Client: The target is MraZ, a transcriptional regulator from Coxiella burnetii: MFRGLNPIAVDAKGRIAIPARYREPIESEADGILVVTIDTEERCLLIYTHPQWEQIEQKLENLPSYHPASRRIQRLLIGHATEVELDRSGRILIPPVLREYAGLGSMVMLVGQGKKFELWGKSQWETAREDWLAEELPKGDDLPPELRSLSL
The starting design is a 67-residue minibinder: DDIREFIEYLLDELENEPGLSPDEREIIIMLIRILLRMLARRNRRRRRRHRRHRHHRRRAHRRRHHQ

Predicted complex (target, then binder):
């Protein structure tokens, strides 16, 4: 179960150090192997452990191939998928194509999201967070009934 | 169209497949979100008329909404 926000510097070769608290689960459950692919909803990367990625990849491969949308999803997710391995210093190399897709600069935000991570350019994460925080709240009629009694 | 048909296939799987693990459900939900976004982009640019077809669409599970 991965959680938390981690601002991380990207080194000159495009590597990031995985925070130490995540390394033991990654080593013990995935032999230090992660899979990096793209997110299609946001311009960020998704990072799975290898066993978790295998479950996703199996589901994608078993989708009905007669739907053109199925092939499009396969091209986007599987086509960008790249295995990366923790090195002795706990770093992984983010491929240049994926760094370009996500607009990664010298600072990134690694976001624990349960069984995966998201990896964002740090300024892009901060902008997105501000936008999410600035979204209008629903009107009282649109609130779930149990929330309408709150006077906030 | 094929995006809508694929969404309906995946929604049927969520509703009617009894052996889905929580992980499999999350994957199916992720796929549905991707497809809904593809559909929204296409519809927003090409088809601005909002046609409701109808009532016979009820079947199925739906969408939640959700939102």
What is the site like?

Consultant: The target's helices contribute Q52, Q55, I56, K59, L60, P68, A69, S70, R72, I73 and L77, a strand adds Y48, and loops supply T40, E41, L63, P64, H67 and K115. Every structure and verdict here is computed, with no affinity measured. Each trial changes the best binder so far, the template. That is initially the starting design, which has no reliable pose, so its contacts are unknown.

Client: Does Y9→Q in the binder's first helix, with D23→I in its second, improve binding?

Consultant: No, the prediction is a regression. The pose stays uncertain, so contacts cannot explain it.

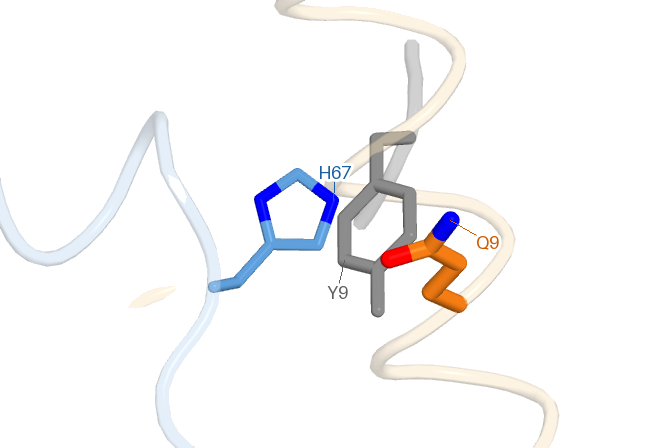
Y9→Q near target H67, with the old binder overlaid on the new pose; old side chains are gray, new ones orange and target residues blue. The close-ups each come from a single predicted structure, whose polar contacts are dashed; some don't hold up in repeat predictions, and the text doesn't count them.

Client: How do M30→V and R37→P, both in the second helix, compare with the template?

Consultant: They probably underperform it, and no clear pose emerges. Proline tends to break helices, which may contribute.

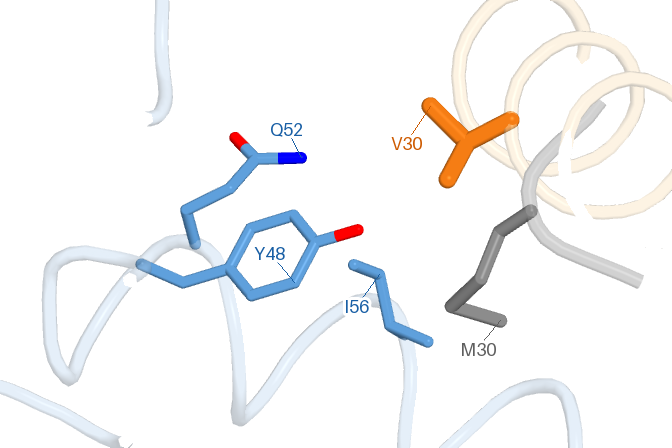
M30→V, overlaid on the new pose, with target Y48, Q52 and I56.

Client: True or false: E5→Y in the first helix and R33→H in the second would favor binding.

Consultant: False; they are predicted to disfavor it. Trading these charges for rings leaves the placement unresolved.

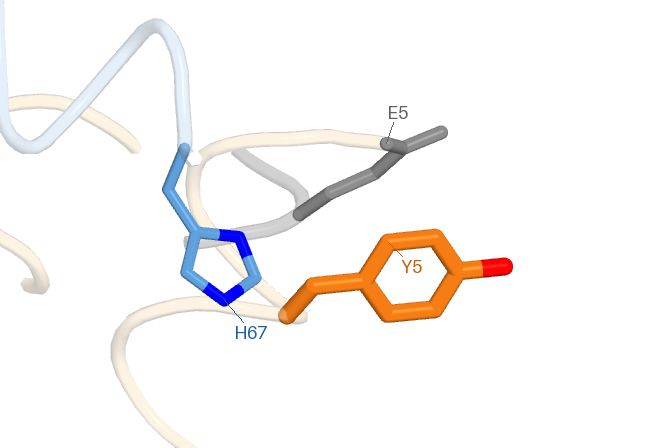
E5→Y, overlaid on the new pose, with target H67.

Client: Is I3→N in the first helix, with I27→L in the second, an improvement?

Consultant: No, a predicted step back, with no dependable pose. Asparagine suits helices poorly, though neither change is tested alone.

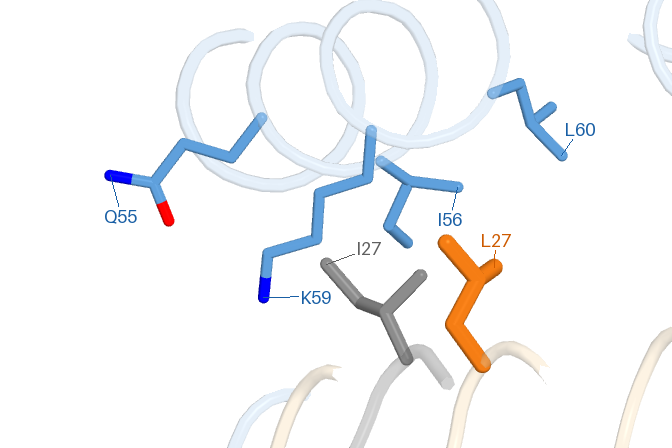
I27→L with target Q55, I56, K59 and L60.

Client: How would you rate E13→W in the first helix plus R37→N in the second?

Consultant: Probably below the template. Both remove a charge, but without a settled pose the cause is unclear.

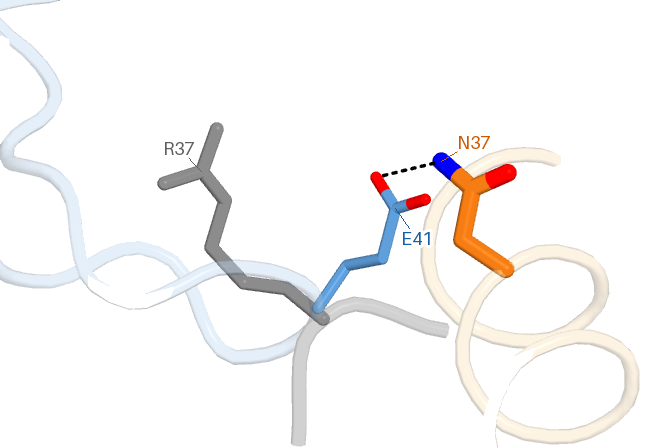
R37→N, overlaid on the new pose, with target E41.

Client: True or false: D2→V and Y9→W, both in the first helix, would help.

Consultant: False; binding is expected to suffer. The extra hydrophobic surface brings no definite docking position.

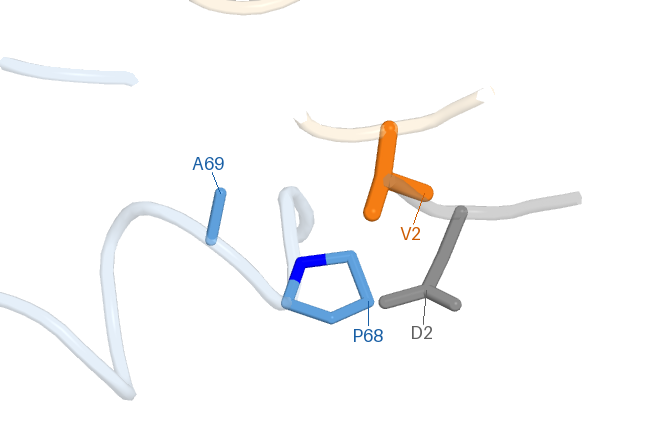
D2→V with target P68 and A69.

Client: Does F6→N in the first helix, with I27→V in the second, improve matters?

Consultant: No, it is a computed regression, still without a trustworthy pose. Both changes shed nonpolar surface that might be useful for packing.

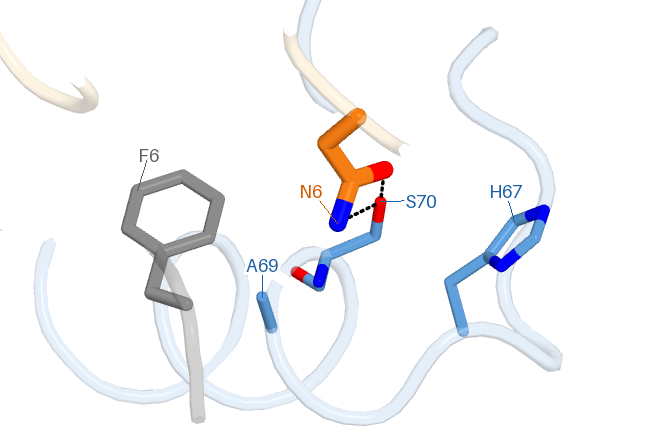
F6→N, overlaid on the new pose, with target H67, A69 and S70.

Client: Evaluate E5→N in the first helix with L35→W in the second.

Consultant: The pair probably underperforms the template. The pose is too uncertain to tell whether the bulky tryptophan fits.

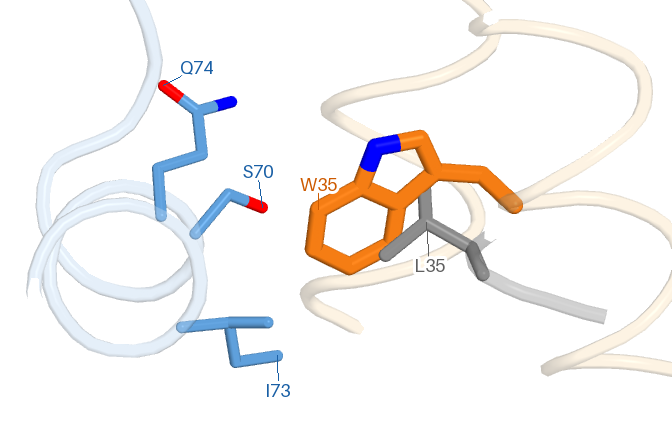
L35→W with target S70, I73 and Q74.

Client: True or false: M30→Q and R41→Y, in the binder's second helix, would favor binding.

Consultant: False; the prediction is unfavorable, and there are no reliable contacts to explain it.

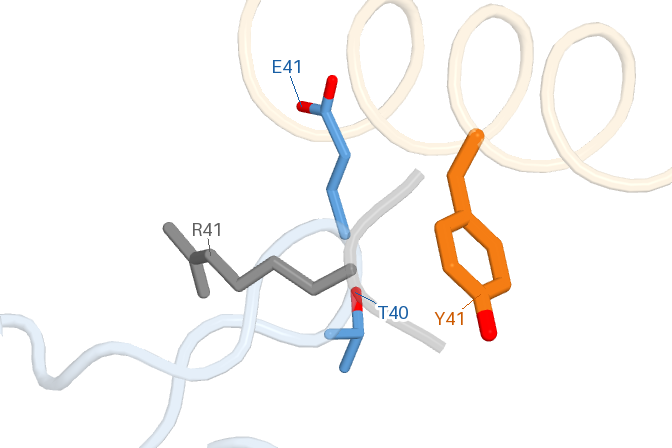
Binder R41→Y, overlaid on the new pose, with target T40 and E41.

Client: Do D2→E and F6→L, in the first helix, improve binding?

Consultant: Yes, the predicted improvement is large, and this becomes the template. A confident pose appears. Binder E2 rests on target P68 and hydrogen-bonds to the backbone of A69, while binder L6 nestles against target P64, H67, A69 and S70. Glutamate's extra reach may allow that bond, and leucine may fit better than a rigid ring, but the credit belongs to the pair.

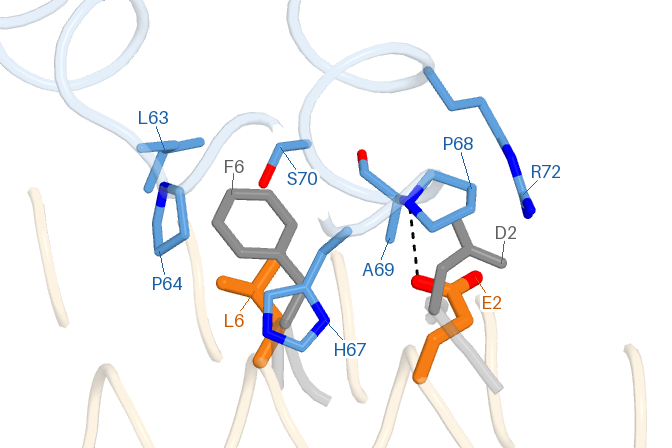
F6→L and D2→E with target L63, P64, H67, P68, A69, S70 and R72.

Client: In the second helix, D23 forms a salt bridge with target K115, and I28 lies against target K59. How do D23→E and I28→M compare?

Consultant: They probably fall far below the template, and the pose becomes uncertain again. Both keep their chemical class, so length and shape may matter here, though either change could be responsible.

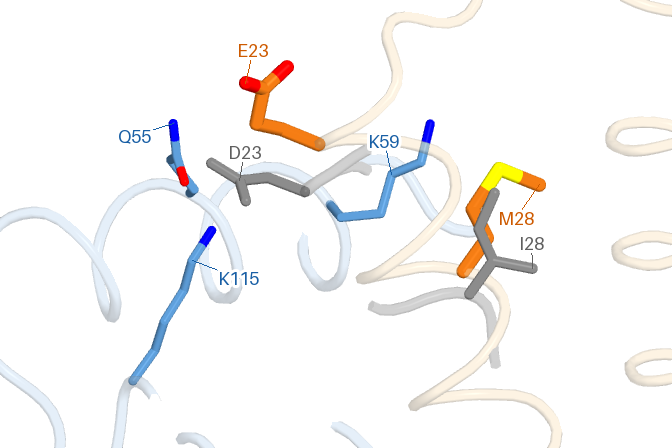
D23→E and I28→M with target Q55, K59 and K115.

Client: R4 in the first helix has no lasting target contact, and L31 in the second touches target L60. True or false: R4→E with L31→I would favor binding.

Consultant: True, by prediction, and both carry forward. Binder I31 keeps target L60 and adds L63, so its branching may suit that hydrophobic patch. Binder E4 also stays clear of the target, although the charge reversal could help indirectly.

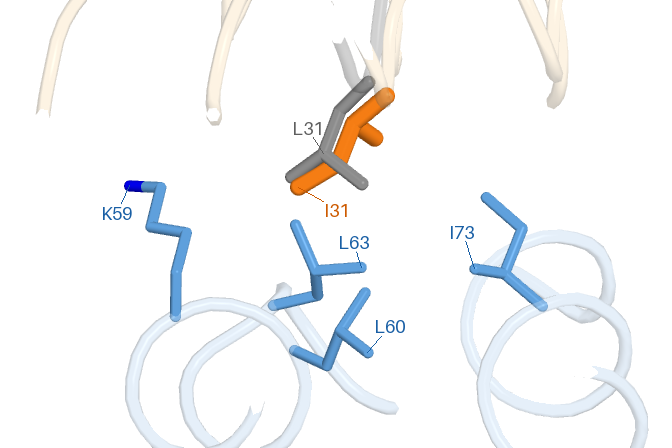
L31→I with target K59, L60, L63 and I73.

Client: D23 leans on target K115 and pairs with its charge, while R63, far along the second helix, holds no steady contact. Are D23→N and R63→A an improvement?

Consultant: Yes, a predicted improvement, giving a new template. Binder N23 gives up the salt bridge but hydrogen-bonds to target Q52, Q55 and K115. An amide both donates and accepts hydrogen bonds, which plausibly suits these neighbors better than an acid or a hydrophobe. Binder A63 has no steady partner, but a contribution cannot be excluded.

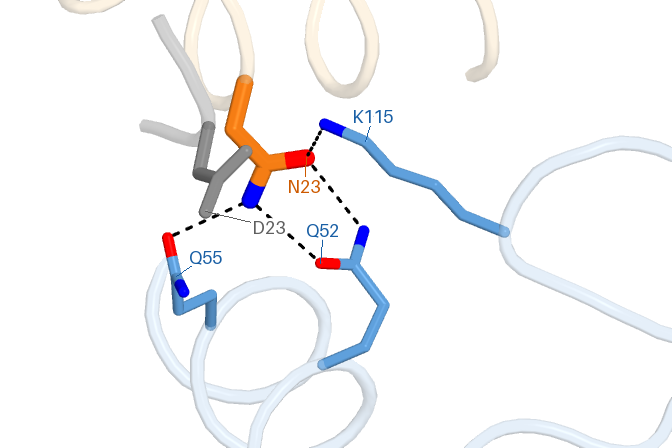
D23→N with target Q52, Q55 and K115.

Client: Binder E2 sits against target P68 and A69, bonds to the A69 backbone, and uses its own backbone to bond with H67. M38, in the second helix, contacts target R72 and I73. Evaluate E2→T with M38→I.

Consultant: The variant probably underperforms the template by a wide margin. Binder T2 touches target H67 and P68 but loses both hydrogen bonds, and binder I38 only grazes target R72. Both replacements are shorter and branched, and apparently lack the reach.

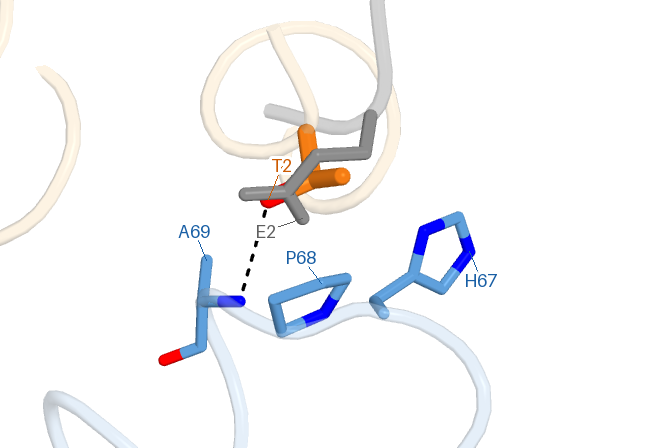
E2→T with target H67, P68 and A69.

Client: In the second helix, M30 just brushes target Y48 and I56, and R33 brushes target E41. True or false: M30→F with R33→A would favor binding.

Consultant: False; predicted binding is about the same, so the template stays. Binder F30 settles against target L46 and L77, while binder A33 has no steady contact. The gain and loss may cancel, or neither may matter much.

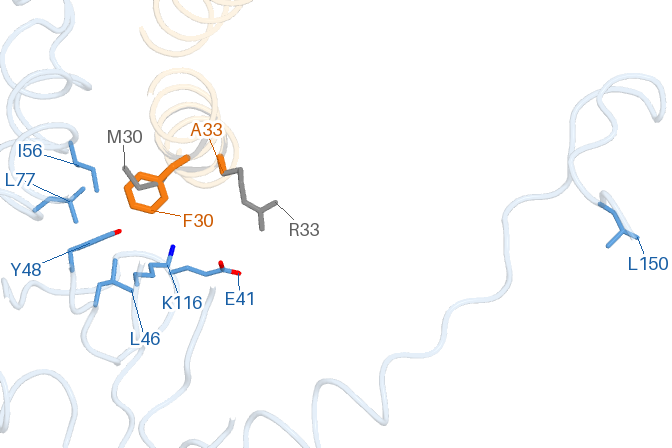
M30→F and R33→A with target E41, L46, Y48, I56, L77, K116 and L150.

Client: Binder E2 engages target H67, P68 and A69, and Y9, further along the first helix, lies on target P64. Do E2→R and Y9→K improve binding?

Consultant: No, a regression is predicted. Binder R2 keeps the backbone bond to target H67 and gains a bond to the Y66 backbone, but loses P68 and A69. Binder K9 scarcely reaches target P64, and the unchanged L6 lets go of target A69 and S70. Arginine cannot replace glutamate as a hydrogen-bond acceptor and lysine lacks a ring to lay on proline, so the helix may shift.

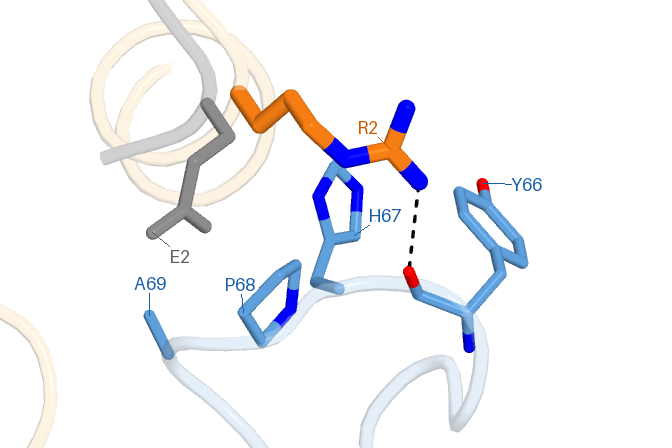
E2→R with target Y66, H67, P68 and A69.

Client: Which design comes out best?

Consultant: The one carrying D2→E, R4→E, F6→L, D23→N, L31→I and R63→A. It is predicted to bind far better than the start, with a confident interface: DEIEELIEYLLDELENEPGLSPNEREIIIMIIRILLRMLARRNRRRRRRHRRHRHHRRRAHRARHHQ

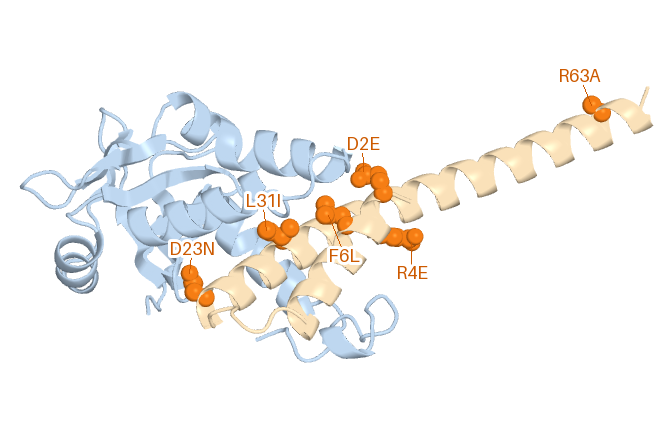
The whole final complex, with the target pale blue, the binder pale orange and side chains that differ from the start as orange spheres.

Client: What does this target want from a binder?

Consultant: On the binder's first helix, the predictions favor glutamate at 2 to reach the target's A69 backbone, leucine at 6 against target P64, H67, A69 and S70, and tyrosine at 9 on P64. Binder E13 forms a salt bridge with target K59.

On the second helix, they favor a short amide at 23 among target Q52, Q55 and K115, with binder E26 supplying a salt bridge to K115. A hydrophobic face follows: binder I27 meets target Q55, I56 and K59, I28 meets K59, I31 meets L60 and L63, I34 and L35 meet I73, and M38 spans R72 and I73. Binder R37 rests on target E41.

The predictions weigh against short branched residues at binder positions 2 and 38, positive charges at 2 and 9, and glutamate at 23 with methionine at 28. Each warning comes from paired changes, so it applies most firmly to the combination.